Designing a minibinder against a TfoX-like protein from Camelimonas

Target sequence, possibly a single domain of the protein: MAWDPELERHIRAALDGLPWLGEKRMFGGLAWMVEGNMLCAAIKPGLMARVGKAAEAEMLALPGVGPMGAGARRMGGWVLAGEDAWRDGDVRQRLLSTAMAHVMALPPKQP

Starting binder, 81 residues: MSELKRRAQRKIEALDEIAREYGDEDAAEWAEILKELGREVIELEGSEAETRKLYTELAAFFRIFYMVFAPESTEFLDVLR

This is the structural model for those sequences.
Amino acid sequence: MAWDPELERHIRAALDGLPWLGEKRMFGGLAWMVEGNMLCAAIKPGLMARVGKAAEAEMLALPGVGPMGAGARRMGGWVLAGEDAWRDGDVRQRLLSTAMAHVMALPPKQP
Amino acid sequence: MSELKRRAQRKIEALDEIAREYGDEDAAEWAEILKELGREVIELEGSEAETRKLYTELAAFFRIFYMVFAPESTEFLDVLR
């Protein structure tokens, strides 16, 4: 399995009961979508979250949270939480809440 | 041009197409970053093993880019290789 099934269960528990939330499974990742915009994904390295550039610095200060990419290949506004981070309930909740606030403010994408 | 470099070139072209079609401001930024990596693969003067290592990085990021910005598209599935 390309991502940890425990991570998937944690994300589902945090996001359960939101009927407008989309899911897309592809290519070693499981993504959760808000009106065509990715909120977060379970991938092999961990939990990827679209927190936005404004909140990025706060999210990077959390233990075990790093940028998506490195050096010149860093994707601003996106963070990656490794296993220690996404297993921490407080870190996980802060990442998902921040990502939701950011993504909910984005314009919807056409289906 | 080697097969890995041909695959890198196809990914560069797909990045442009996806970024234009899916007008997300992050998509344009990611596409430019990944095109730079693709050009690094094409321009690498090294062994097949060195080329494959850099290409593997590009391919991994391209799969994520596709998942993030074009998850409903089947048009570019063959480019994922």
């Amino acid at each position: 399995m390309a991502w940890d099934p425990e991570l998937e269960r944690h994300i589902r528990a945090a996001l359960d009961g939101l009927p407008w939330l989309g899911e897309k499974r592809m290519f070693g990742g499981l993504a959760w979508m808000v009106e065509g915009n990715m909120l977060c994904a379970a991938i092999k390295p961990g939990l990827m979250a679209r927190v936005g550039k404004a909140a990025e610095a706060e999210m990077l200060a959390l233990p075990g949270v790093g940028p998506m990419g490195a050096g010149a290949r860093r994707m601003g506004g996106w963070v990656l939480a490794g296993e220690d981070a996404w297993r921490d309930g407080d870190v996980r909740q802060r990442l998902l809440s921040t990502a939701m606030a950011h993504v909910m403010a984005l314009p919807p994408k056409q289906p | 041009m080697s097969e890995l470099k041909r695959r890198a070139q196809r990914k560069i072209e797909a990045l442009d197409e996806i970024a234009r079609e899916y007008g997300d401001e992050d998509a344009a930024e990611w596409a430019e970053i990944l095109k730079e990596l693709g050009r690094e693969v094409i321009e690498l003067e090294g062994s097949e093993a060195e080329t494959r290592k850099l290409y593997t990085e590009l391919a991994a990021f391209f799969r994520i880019f596709y998942m993030v910005f074009a998850p409903e598209s089947t048009e570019f599935l063959d480019v994922l290789r």

The site is rich in methionine. The target's Met26, Met38, Met48 and Trp78 lie on strands, Met68 and Met75 lie in loops, and Lys24, Arg50, Lys53, Arg73 and Lys109 add positive charge. The binder faces this surface with its second and third helices and the neighbouring loops. All structures and effects on binding described here are computed, not measured in a laboratory. Each candidate is compared with the baseline, the best design up to that point.

1. What does E72Y do in the loop after the binder's third helix? Prediction: The replacement is predicted to be neutral, and the starting design remains the baseline. Glu72 only grazes the target's Lys24, whereas the tyrosine rests against it. The binder's Ala70 also gains a backbone hydrogen bond to that lysine, but its Pro71 loses contact there, so gains and losses may cancel.

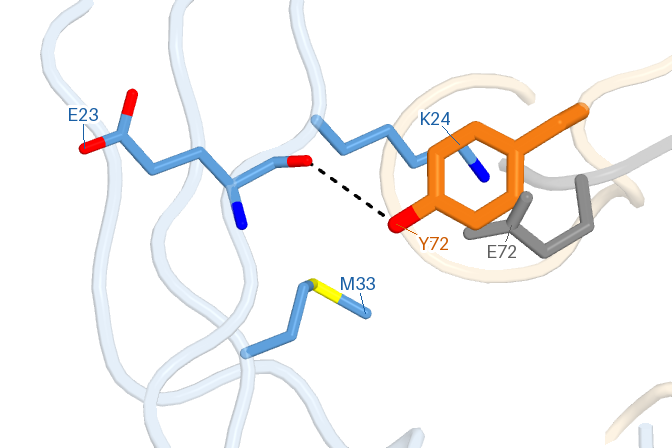
E72Y is shown near the target's Glu23, Lys24 and Met33, with the old side chain gray, the new one orange and target residues blue. Dashes in these pictures mark polar contacts in a single prediction; the text goes by what most predictions agree on, which may be fewer bonds.

2. How does the binder respond to D24N, in the loop before its second helix? Prediction: The modelled interaction gets weaker, so the baseline stands. Asp24 forms salt bridges with the target's Arg50 and Lys109, while Asn24 holds no lasting contact. Asparagine is about the same size but uncharged, which suggests that the negative charge is what suits this basic patch.

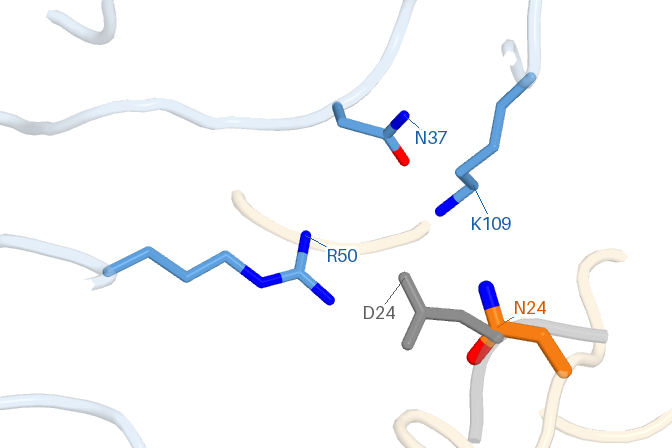
D24N is shown with the target's Asn37, Arg50 and Lys109.

3. What follows from I33V in the second helix? Prediction: Predicted affinity is essentially unchanged, and the replacement is not kept. Valine is one carbon smaller than isoleucine, yet it still lies against the target's Arg73 and Met75. The binder's Leu37 and Glu57 lose touch with that arginine, while its Glu57 and Phe61 find other partners in the same target loop.

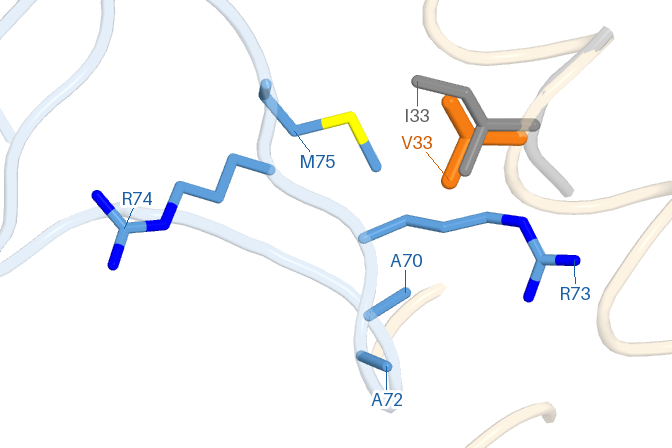
I33V is shown beside the target's Arg73, Arg74 and Met75.

4. What is the effect of D26E+E57D, in the second and third helices? Prediction: This candidate is predicted to bind worse and is set aside. Glu26 keeps the aspartate's salt bridge to the target's Arg50 and hydrogen bond to its Trp78, but the binder's Asp24 loses its own bridge to Arg50. The shorter Asp57 no longer pairs with the target's Arg73. Either replacement could be responsible.

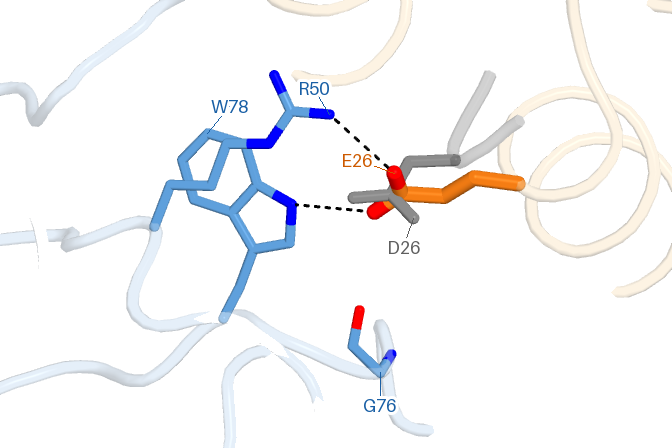
D26E is shown with the target's Arg50, Gly76 and Trp78.

5. How does D26A+E72A fare? Prediction: The pair is predicted to be neutral, leaving the baseline in place. Ala26 gives up the bonds to the target's Arg50 and Trp78, and Ala72 has no stable partner. Elsewhere, the binder's Glu36 takes over from Glu57 in pairing with the target's Arg73. Neither removed acid appears essential, although the other shifts could mask a cost.

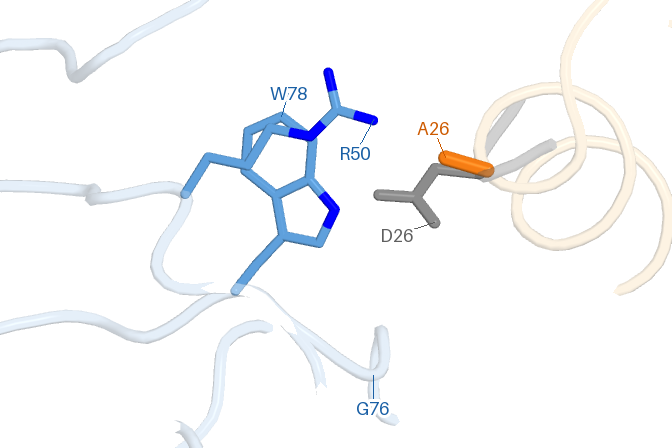
D26A is shown near the target's Arg50, Gly76 and Trp78.

6. What happens with D26F+E40D, both in the second helix? Prediction: Predicted affinity decreases sharply, and the candidate is dropped. In the baseline, Asp26 pairs with the target's Arg50 and Glu40 with its Arg73. The new complex cannot be modelled reliably, so there are no contacts to compare. A bulky ring may crowd the Arg50 region, but the shortened acid at position 40 could also contribute.

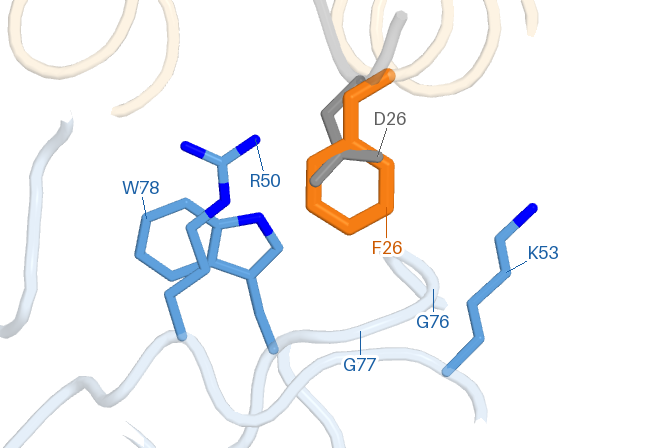
D26F is shown with the target's Arg50, Lys53 and Trp78.

7. What does D26E do alone? Prediction: The modelled interaction gets weaker, and Asp26 stays. Glutamate retains the salt bridge to the target's Arg50 but not the hydrogen bond to its Trp78. As in candidate 4, the binder's Asp24 loses contact with Arg50 and some packing against the target's Lys109. Since alanine is tolerated in candidate 5, the likelier problem is extra length disturbing Asp24.

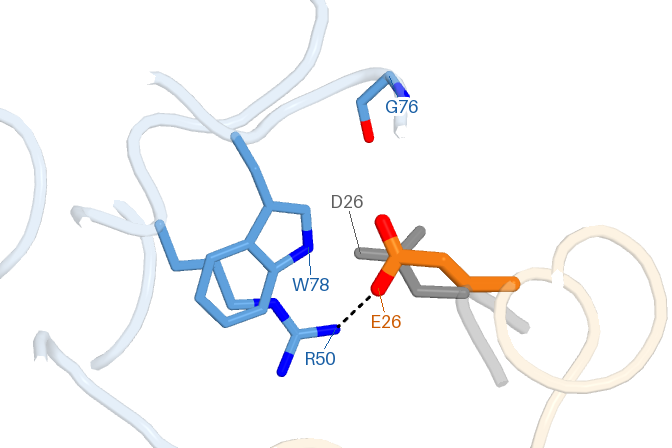
D26E is shown beside the target's Arg50, Gly76 and Trp78.

8. What comes of F61Y+E72Y, in the third helix and the loop after it? Prediction: The candidate is predicted to bind better and becomes the baseline. Tyr61 keeps phenylalanine's contacts with the target's Gly69 and Met75 and also reaches its Arg73, while Tyr72 again leans on the target's Lys24. Because E72Y alone is neutral, the gain probably comes from Tyr61's added reach, or from the two together.

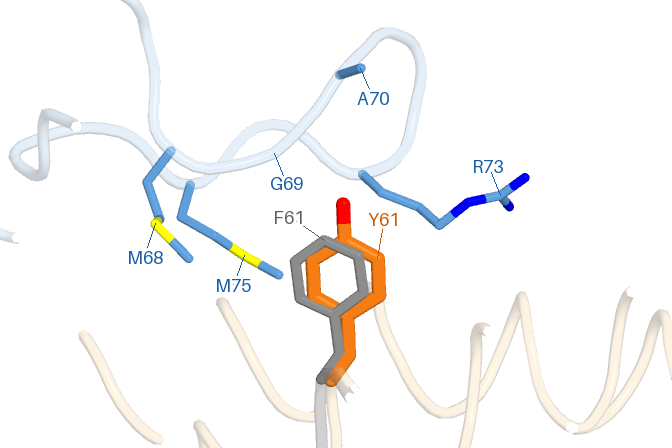
F61Y is shown with the target's Gly69, Arg73 and Met75.

9. How does V68A, in the third helix, affect the complex? Prediction: Predicted affinity increases, and Ala68 is carried forward. Alanine touches the target's Met38 and Trp78 just as valine does. The binder's Phe69 now meets Trp78, and backbone hydrogen bonding to the target's Lys24 passes from Pro71 to Met67 and Ala70. A smaller side chain that favors helices may let this segment sit more snugly.

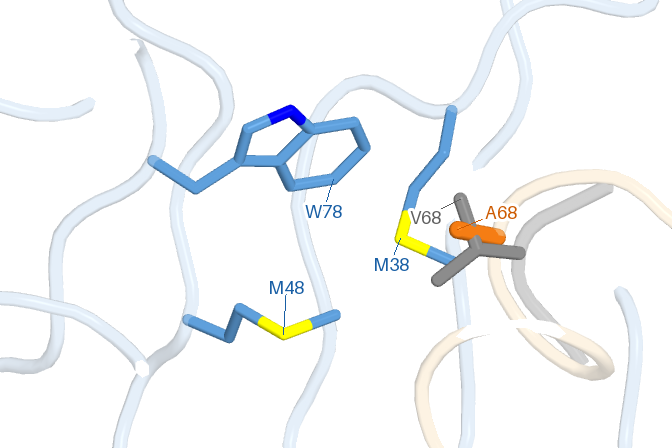
V68A is shown against the target's Met38, Met48 and Trp78.

10. What does I33L+Y72L bring? Prediction: The modelled interaction stays about as strong, so neither replacement is kept. Leu33 touches the target's Arg73 and Met75, where the baseline's isoleucine meets only the arginine, and Leu72 takes tyrosine's place against the target's Lys24. The binder's Glu57 and Tyr61 lose contact with Arg73, which may offset any gain. Both positions seem to accept more than one hydrophobic shape.

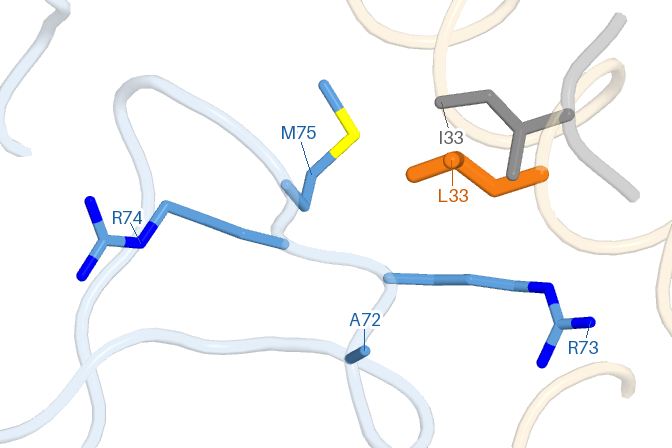
I33L is shown near the target's Arg73, Arg74 and Met75.

11. What is the result of E40L in the second helix? Prediction: It is predicted to be neutral, and the baseline is unchanged. Glu40 forms a salt bridge with the target's Arg73, which leucine merely brushes. The bridge may be worth little because the binder's Glu57 also pairs with that arginine.

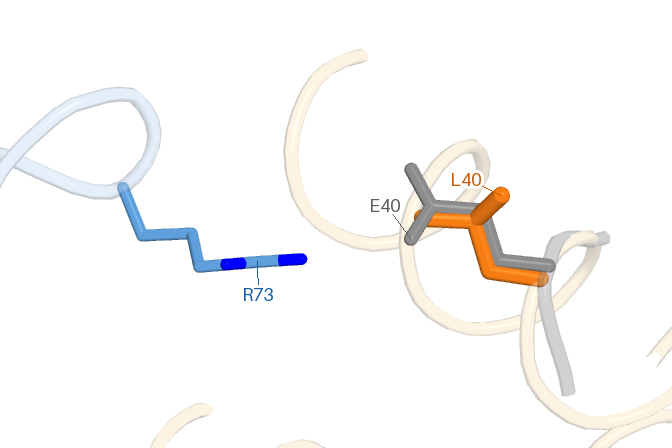
E40L is shown with the target's Arg73.

12. How does D24E compare with the baseline? Prediction: The candidate is predicted to bind worse, so Asp24 remains. Glutamate preserves the salt bridges to the target's Arg50 and Lys109 but no longer nestles against the lysine. The binder's Met67 also loses its backbone hydrogen bond to the target's Lys24, though contacts with the target's Met33 appear. Side-chain length evidently matters here as well as charge.

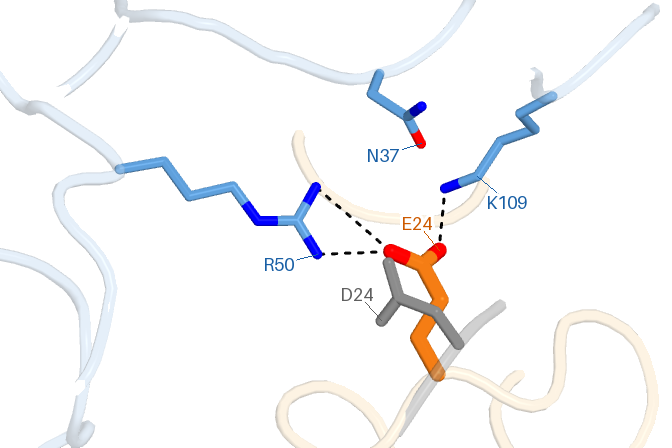
D24E is shown beside the target's Asn37, Arg50 and Lys109.

13. What does L77R do in the binder's C-terminal loop? Prediction: The replacement is predicted to be beneficial and joins the baseline. Leu77 has no consistent target contact, and Arg77 sits near the target's Lys24, a pairing of like charges that would normally repel. The binder's Pro71 and Tyr72 gain packing on the target's Met33, while backbone hydrogen bonds to Lys24 disappear. These contacts do not clearly explain the improvement.

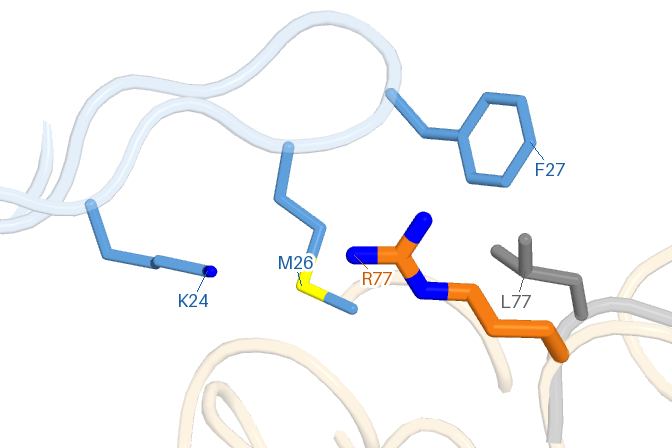
L77R is shown with the target's Lys24, Met26 and Phe27.

14. What follows from Y61W+L80A? Prediction: The modelled interaction gets stronger, and both replacements are carried forward. Trp61 retains tyrosine's contacts with the target's Gly69 and Met75 and extends to its Met68, plausibly because the broader ring covers more of this nonpolar loop. Near the binder's C terminus, Ala80 touches the target's Phe27, which Leu80 does not reliably do in the baseline, and the binder's Tyr66 reaches it too. The two contributions cannot be separated.

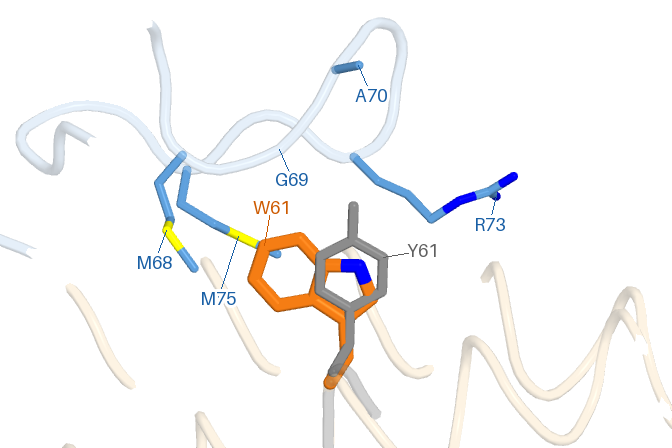
Y61W is shown against the target's Met68, Gly69 and Met75.

15. How does I33T+M67I fare, across the two helices? Prediction: Predicted affinity decreases, and the baseline holds. Thr33 still contacts the target's Arg73 and Met75, though it is more polar than isoleucine. Ile67 keeps the target's Met26 and Met38 and gains a backbone hydrogen bond to its Lys24, but loses methionine's contacts with Gly29 and Ala31. A shorter, branched side chain may fill this spot poorly, although neither replacement is tested alone.

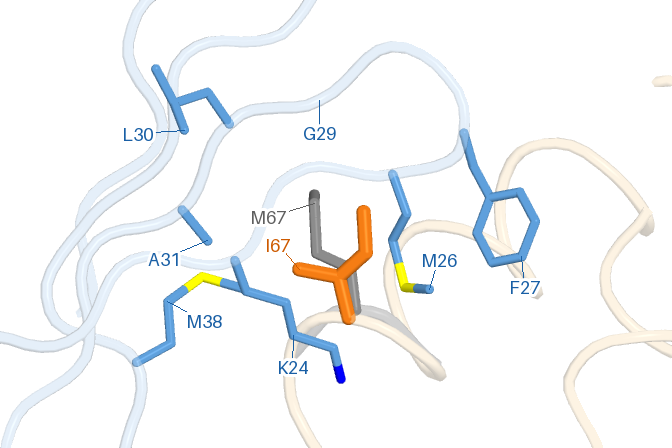
M67I is shown with the target's Met26, Gly29, Ala31 and Met38.

16. What is the effect of D24K? Prediction: The candidate is predicted to bind far worse and is not kept. Aspartate's salt bridges to the target's Arg50 and Lys109 vanish, and the lysine finds no lasting partner. The binder's Asp26 also loses packing against Arg50. Placing a positive charge beside two basic residues probably adds repulsion to the loss of attraction.

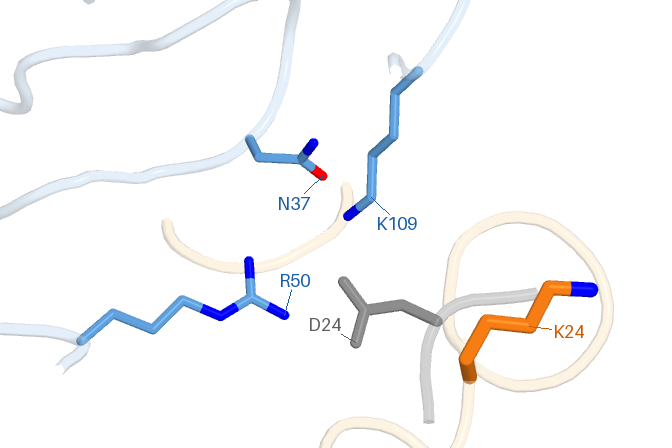
D24K is shown near the target's Asn37, Arg50 and Lys109.

The best design overall is candidate 14, which carries F61W+V68A+E72Y+L77R+L80A. It has a confidently modelled interface and is predicted to bind far better than the starting binder.

Final sequence: MSELKRRAQRKIEALDEIAREYGDEDAAEWAEILKELGREVIELEGSEAETRKLYTELAAWFRIFYMAFAPYSTEFRDVAR

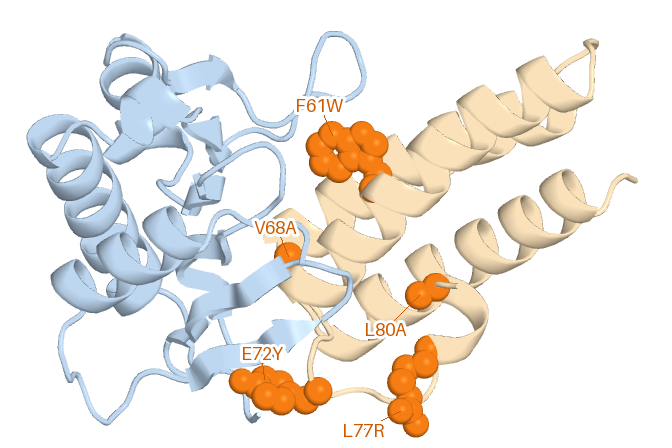
The final complex is shown with the target pale blue, the binder pale orange and side chains that differ from the start as orange spheres.

What does this target want from a binder? The predictions favor aspartate at binder position 24, facing the target's Arg50 and Lys109, since removing the charge, reversing it or lengthening the side chain each lowers predicted affinity. Position 26 appears to need a small residue, aspartate or alanine, with glutamate and probably phenylalanine to be avoided.

Over the methionine-rich surface, the predictions favor a large aromatic at binder position 61, alanine at 68 and, less certainly, methionine at 67. The binder's Trp30, Leu34, Ile64, Tyr66 and Phe69 also pack here but are never varied. Position 33 accepts isoleucine, valine or leucine, position 72 is permissive, and the salt bridge from Glu40 appears dispensable. Arg77 and Ala80 belong to the favored design, but the benefit of the first is unexplained and that of the second is not isolated. Overall, the models favor close nonpolar packing beside short acidic side chains, with no positive charge aimed at the target's Arg50 and Lys109.